# Designing a minibinder for a CheY-like response regulator

The target is a CheY-like two-component response regulator from Rhodospirillales: MDKQTIDYSRYRILVVEDQPFVRRTIVQILGQIGFRDIAEADNGESAMFECIRVNPDLIVCDIDMKPVTGLQFLAHLRASTEAANPRAPVVFLTNHTESEIVKQAMALGVNGFVVKPPSFAALKERMDRLLGGR

The starting design is a 66-residue minibinder: MRPSRRERREFLRRVHRETLRRLLERLAGGPGHSDEARRRMREARRLIRANDFGPAFEIILELMAR

This is the structural model for those sequences.
Amino acid sequence: MDKQTIDYSRYRILVVEDQPFVRRTIVQILGQIGFRDIAEADNGESAMFECIRVNPDLIVCDIDMKPVTGLQFLAHLRASTEAANPRAPVVFLTNHTESEIVKQAMALGVNGFVVKPPSFAALKERMDRLLGGR
Amino acid sequence: MRPSRRERREFLRRVHRETLRRLLERLAGGPGHSDEARRRMREARRLIRANDFGPAFEIILELMAR
């Protein structure tokens, strides 16, 4: 049986991460996977503007941002009436595996997690799961 | 055309308020809340009216995780 071929270049992905080195690393990995339309935001507030402005197909977001956390960003997106795609898949990047944070993220409608620091394999597996069957 | 810094702040205030109100409506529509949970929902609503969004978010996230 043949695997579904994903054309990552057709999708716009938003990377939300407040640390510039980490954000650049994530963007580089996504480029290596095959994404070409990669938008960036450095905090949860600017991420909401980017969601409205560019309407991403999926989002990779650091959960530990300040002052607007990743959880707060997800809550805003899912409740938004101004974003064109408030149900866009969101994957959190996290150092945490605590059950409370996971429960909160699941209650808000997160689509997956990747443990920091993200590897090519971990990000690709997650992106394939979210984009597979398209 | 990019919004001004003032327009961005006004937009974000509206987004915070709208988000919190929708989350509270979802919580309130759920089954069987304790008296303590109802008091916390009323406090969150008061905080939203006062534009005190940080503490309101904390209450709502805590209740959603129960």

The site is mostly helical. The binder's first helix runs past target Glu45, Phe49, Ile52, His76, Ala79 and Glu82, while its third meets target Gln72, Ala75, Gln104, Ala107 and Leu108. Every structure and outcome here is computed by a model, not measured in a lab.

Each step mutates the best design so far and is compared with it. Residues are the binder's unless marked as the target's.

## Step 1: Glu18Gln, Phe57Glu, Glu58Thr, Glu62Ser

Do these mutations weaken the interaction?

Prediction: Yes, they weaken it. The model cannot place the variant reliably. Only Phe57 had substantial contacts, with target Gln72 and Ala75, making its loss the natural suspect.

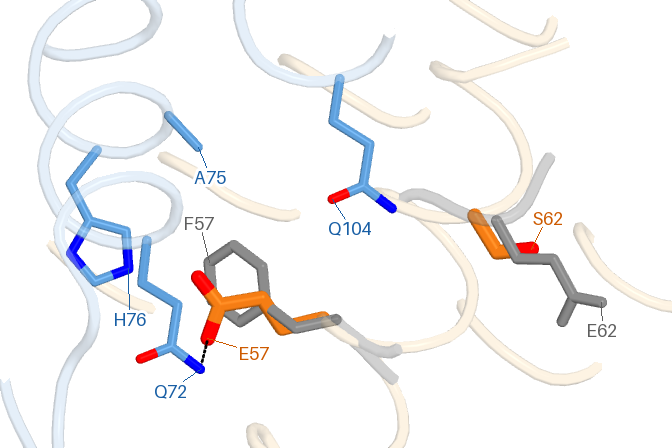
Phe57Glu and Glu62Ser near target Gln72, Ala75 and Gln104, with old side chains gray, new ones orange and target residues blue. Dashes in these pictures mark polar contacts in a single prediction; the text goes by what most predictions agree on, which may be fewer bonds.

## Step 2: Phe57Glu

Does this mutation alone improve or worsen binding?

Prediction: It worsens it, leaving the placement uncertain. Glutamate probably cannot replace the ring's nonpolar contact with target Gln72 and Ala75, and burying a charge is costly.

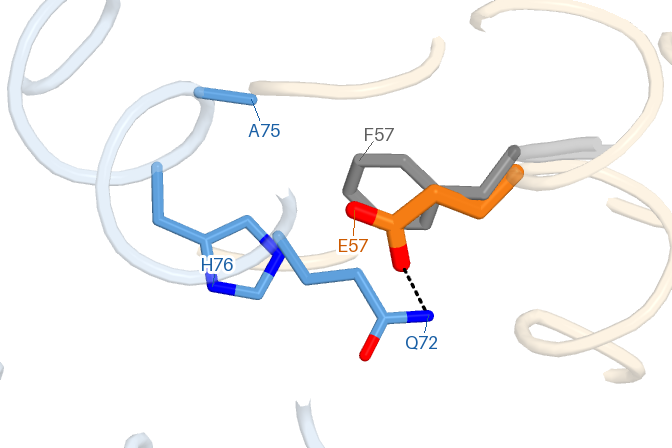
Phe57Glu beside target Gln72, Ala75 and His76.

## Step 3: Phe11Tyr, His16Arg, Leu23Phe, Ala65Phe

Would this variant be preferred over the best design so far?

Prediction: No, the starting design binds better. The variant finds no dependable position. Four side chains grow, facing target Phe49, His76, Leu108 and Gln104 respectively, so crowding is plausible.

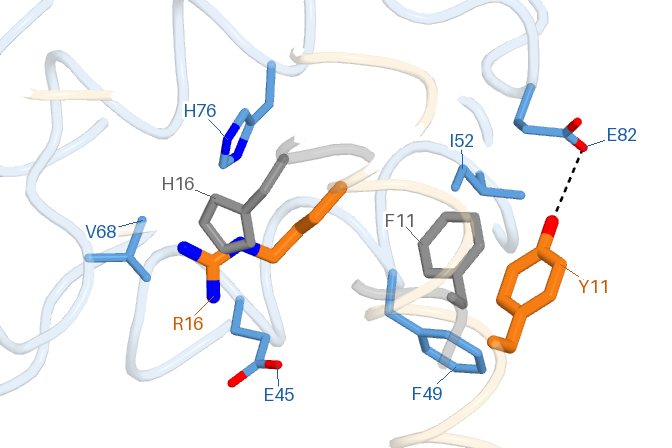
Phe11Tyr and His16Arg near target Phe49, Ile52 and His76.

## Step 4: Phe11Val, Leu12Arg, Val15Lys, Arg26Tyr

Do these mutations make a better or a worse binder?

Prediction: A worse binder, with no clear docking. Phe11, Leu12 and Val15 formed a nonpolar face against target Phe49, Ile52 and His76. Shrinking one and charging two likely spoils it.

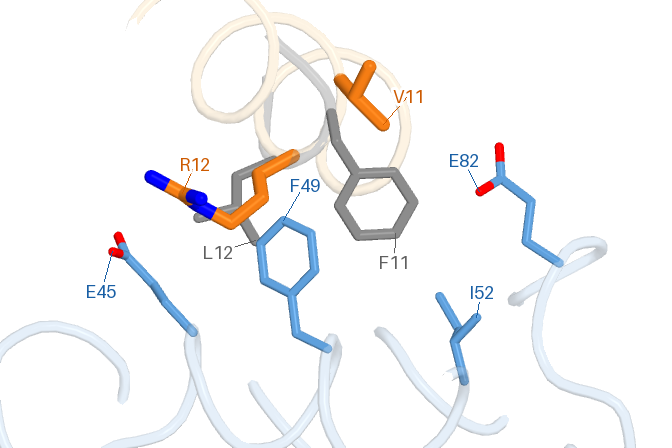
Phe11Val and Leu12Arg overlaid on the earlier pose, near target Glu45, Phe49 and Ile52.

## Step 5: Ala65Arg

Does this mutation weaken the interaction?

Prediction: Yes, and the binder's position becomes uncertain. Ala65 rested against target Gln104, where a long, charged side chain may fit poorly.

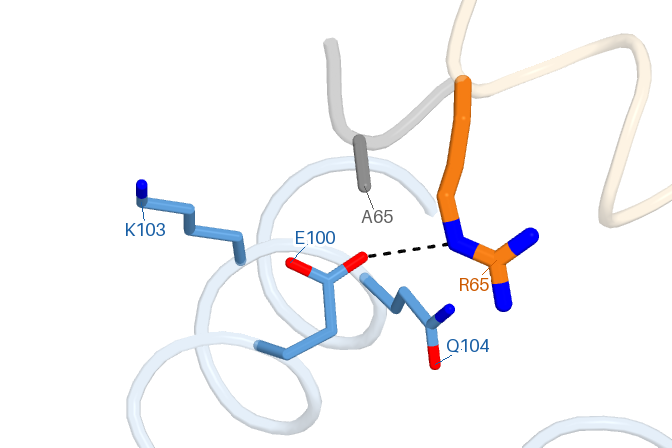
Ala65Arg near target Glu100, Lys103 and Gln104.

## Step 6: His16Asn, Glu62Ser

Does this pair improve or worsen binding?

Prediction: It improves it greatly, and both mutations are kept. Asn16 preserves the hydrogen bond to target His76. Ser62 grazes target Glu100 and Gln104, and removing a negative charge there may ease repulsion. The contacts alone do not explain so large a gain.

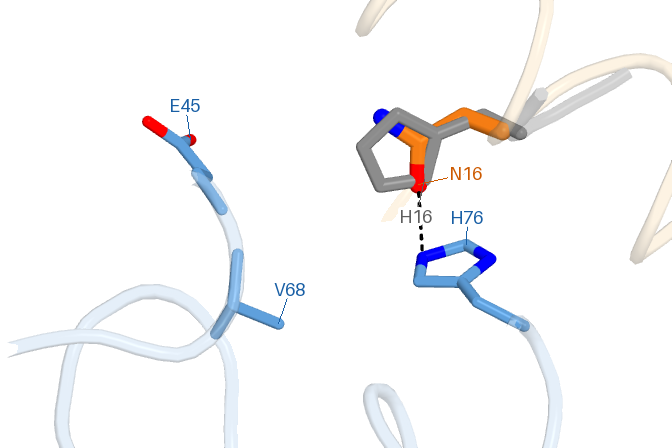
His16Asn near target Glu45, Val68 and His76.

## Step 7: Met1His, Phe57Glu

Would this variant be preferred?

Prediction: No, the best design so far binds far better. No reliable complex emerges. Met1 had no lasting contact, so the likely cause is losing the ring against target Gln72 and His76.

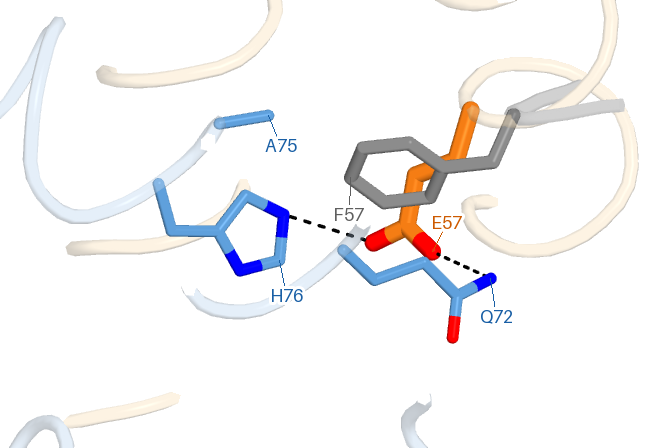
Phe57Glu beside target Gln72, Ala75 and His76.

## Step 8: Phe11Asn, Glu18Ala, Arg26Gln, Met64Phe

Is the result a better or a worse binder?

Prediction: A much worse binder. Asn11 gives up target Phe49 and Ile52, and Phe64 keeps target Ala107 but loses Leu108. Hydrogen bonds from Glu18 to target Thr81 and from Arg26 to the target Ala107 backbone vanish, as does Arg14's salt bridge with target Glu82. Any of these losses could contribute.

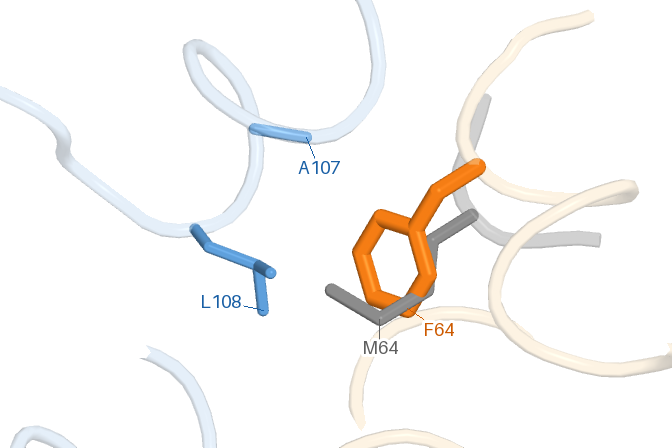
Met64Phe beside target Ala107 and Leu108.

## Step 9: Arg14Phe, Leu23Pro, Leu61Val, Ser62Gly

Do these mutations weaken the interaction?

Prediction: Yes, severely, and the docking is unresolved. Phenylalanine cannot form Arg14's salt bridge with target Glu82, both leucines touching target Leu108 are replaced, and proline and glycine tend to destabilize helices.

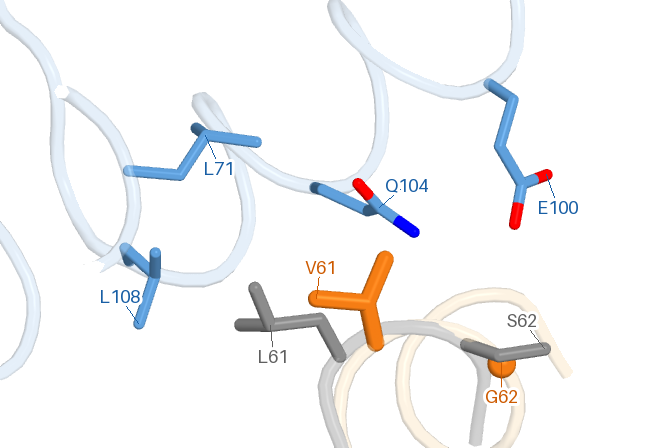
Leu61Val and Ser62Gly overlaid on the earlier pose, near target Leu71, Gln104 and Leu108.

## Step 10: Arg13Ala, Ala65Pro

Does this pair improve or worsen binding?

Prediction: It worsens it sharply, with no trustworthy placement. Arg13 had no steady partner, whereas Ala65 touched target Lys103 and Gln104. Proline may distort that end of the third helix.

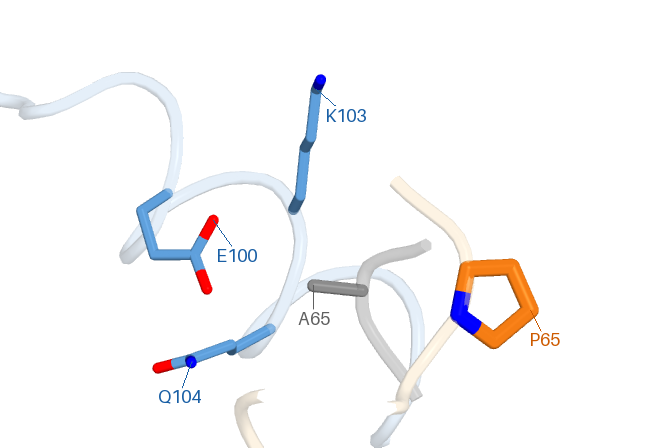
Ala65Pro overlaid on the earlier pose, near target Lys103 and Gln104.

## Step 11: Leu12Val, Val15Pro, Arg22Asn, Ala65Leu

Would this variant be preferred?

Prediction: No, it binds far worse and has no settled position. Proline may kink the first helix opposite target His76. Asn22 may also be too short to reach the target Ala79 backbone, as Arg22 did.

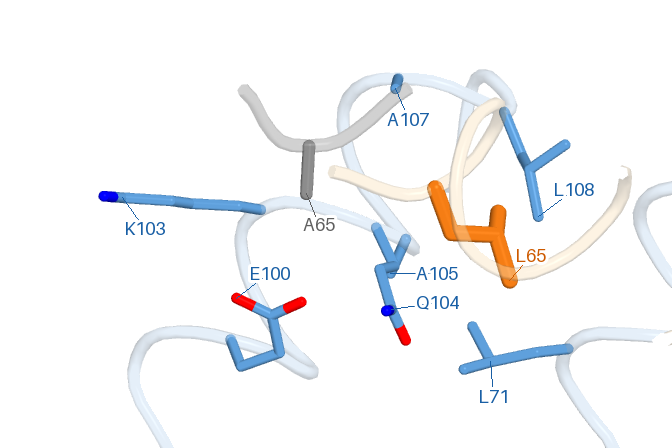
Ala65Leu overlaid on the earlier pose, near target Lys103, Gln104 and Ala107.

## Step 12: Pro3Tyr, Leu12Lys, Arg22Gln, Ala65Thr

Do these mutations make a better or a worse binder?

Prediction: A much worse binder. Yet Tyr3 meets target Phe49, Lys12 adds a salt bridge to target Glu45, Gln22 keeps the bond to target Ala79, and Thr65 gains a hydrogen bond to target Glu100. These contacts do not account for the decline.

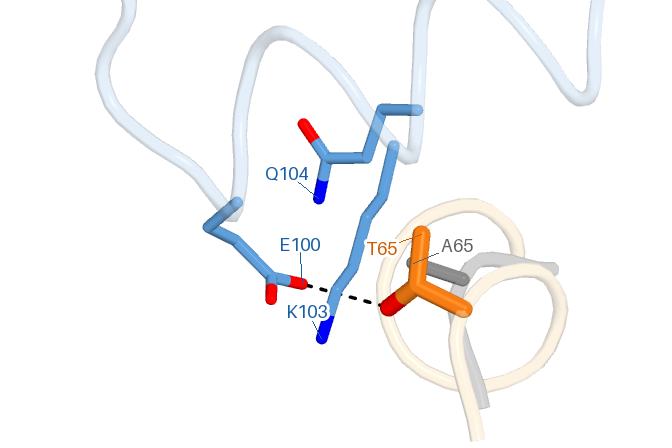
Ala65Thr near target Glu100, Lys103 and Gln104.

## Step 13: Val15Leu

Does this mutation weaken the interaction?

Prediction: No, the interaction tightens, and Leu15 is kept. Valine touched only target His76, while leucine also reaches target Met48. The longer side chain probably fills nonpolar space, and leucine suits a helix better.

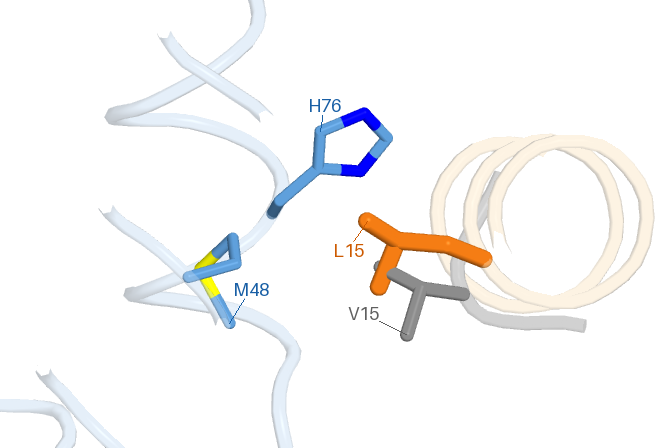
Val15Leu beside target Met48 and His76.

## Step 14: Phe11Tyr, Phe57Trp

Does this pair improve or worsen binding?

Prediction: Neither; it looks neutral, and the pair is not kept. Tyr11 retains target Phe49 and trades contact with target Glu45 for a hydrogen bond to Glu82. Trp57 adds target Ala75 to Gln72 and His76. The effects may be small or may cancel.

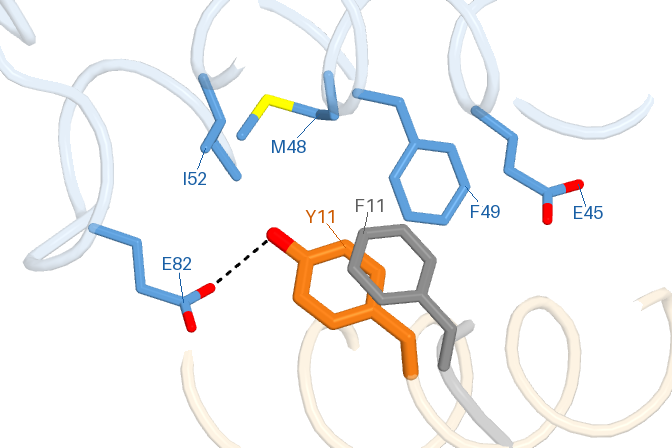
Phe11Tyr near target Glu45, Phe49 and Glu82.

## Step 15: Arg9Glu, Arg22Lys, His33Asn, Phe57Trp

Would this variant be preferred?

Prediction: Yes, it binds better, and all four mutations are kept. Trp57 again spans target Gln72, Ala75 and His76, and Lys22 preserves the backbone bond to target Ala79. Positions 9 and 33 make no steady contact, and Asn16 loses its bond to target His76. The broader ring may help, but its share is not isolated.

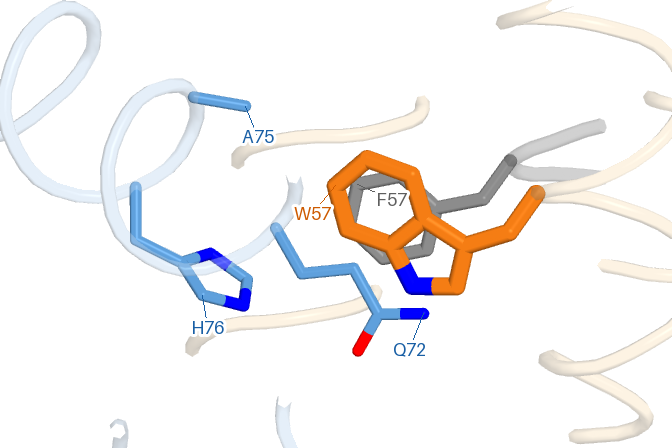
Phe57Trp beside target Gln72, Ala75 and His76.

## Step 16: Pro55Ile, Trp57Glu

Is the result a better or a worse binder?

Prediction: A far worse binder, which the model cannot dock with confidence. Pro55 had no regular partner, so suspicion falls on putting an acid where the ring covered target Gln72, Ala75 and His76.

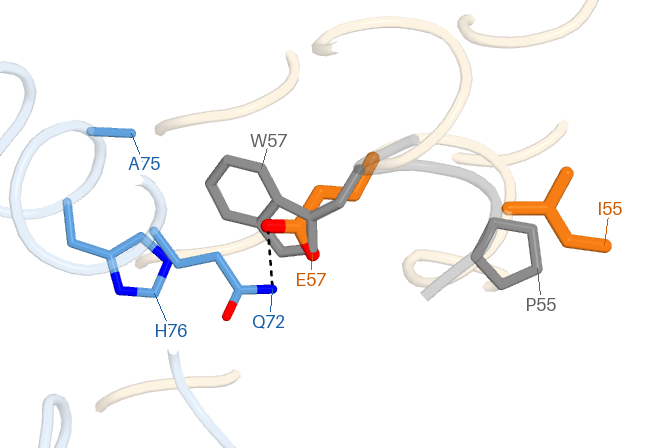
Trp57Glu and Pro55Ile, with target Gln72, Ala75 and His76.

## Step 17: Asn51Ala, Trp57Asp

Do these mutations weaken the interaction?

Prediction: Yes, greatly, leaving the complex ill defined. Asn51 lies in a loop without steady target contact. Aspartate, charged and even shorter than glutamate, probably leaves tryptophan's patch uncovered.

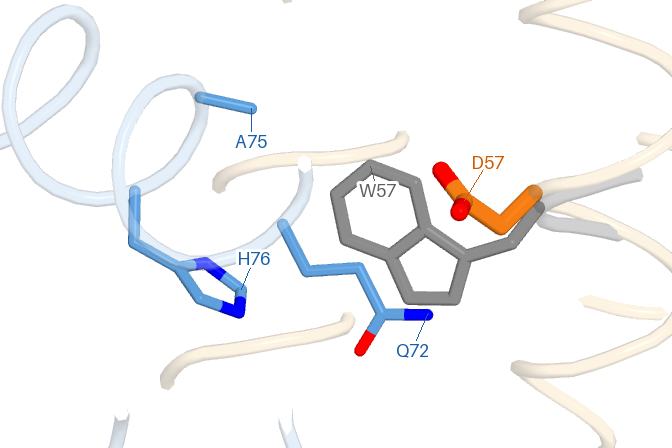
Trp57Asp overlaid on the earlier pose, near target Gln72, Ala75 and His76.

## Step 18: Asn16Tyr, Leu23Arg

Does this pair improve or worsen binding?

Prediction: It worsens it drastically, and no clear placement remains. Tyrosine adds bulk where Asn16 only brushed target His76, and arginine brings charge to Leu23's nonpolar contact with target Leu108. Either could be responsible.

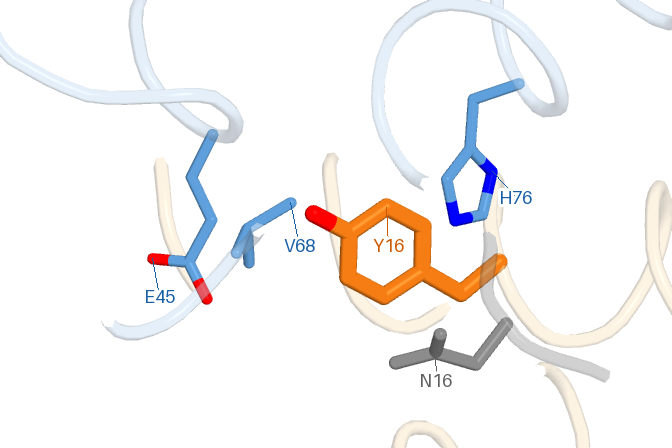
Asn16Tyr near target Glu45, Val68 and His76.

## Step 19: Phe11Arg, Asn16Gln

Would this variant be preferred?

Prediction: No, the best design so far binds better. Gln16 makes fuller contact with target His76, but Arg11 keeps only target Phe49, losing Met48 and Ile52. Arg14's salt bridge also disappears. The lost nonpolar contact likely matters most.

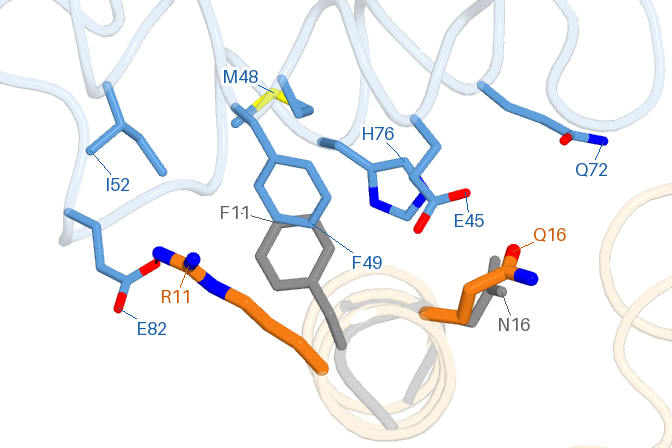
Phe11Arg and Asn16Gln near target Met48, Phe49, Ile52 and His76.

## The final design

The best design overall comes from step 15 and is predicted to bind far better than the start, with a confidently modelled interface. It carries Arg9Glu, Val15Leu, His16Asn, Arg22Lys, His33Asn, Phe57Trp and Glu62Ser.

Its sequence is: MRPSRREREEFLRRLNRETLRKLLERLAGGPGNSDEARRRMREARRLIRANDFGPAWEIILSLMAR

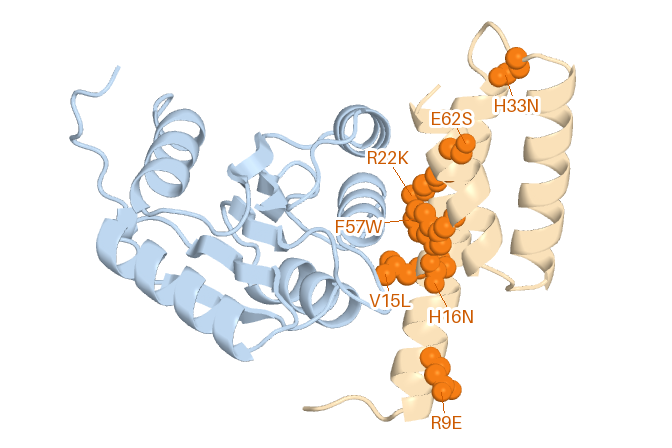
The final complex, with the target pale blue, the binder pale orange and the side chains that differ from the start as orange spheres.

## What this target wants

The predictions favor an aromatic ring at binder position 57, against target Gln72, Ala75 and His76. They also favor a nonpolar face on the first helix, with Phe11 against target Met48, Phe49 and Ile52, and Leu15 reaching target Met48 and His76. Leu23 and Met64 cover target Leu108, while Leu61 and a small Ala65 meet target Gln104.

Around this core, the favored design pairs Arg14 with target Glu82, and forms hydrogen bonds from Thr19 to target His76 and from Lys22 and Arg26 to the target backbone. Asn16 and Ser62 are favored as a pair.

The predictions disfavor acids at 57 and arginine at 65. From combined mutations, they also argue against losing the ring at 11, charging the nonpolar face and putting proline within the contact helices. Extra polar contacts alone do not ensure better predicted binding.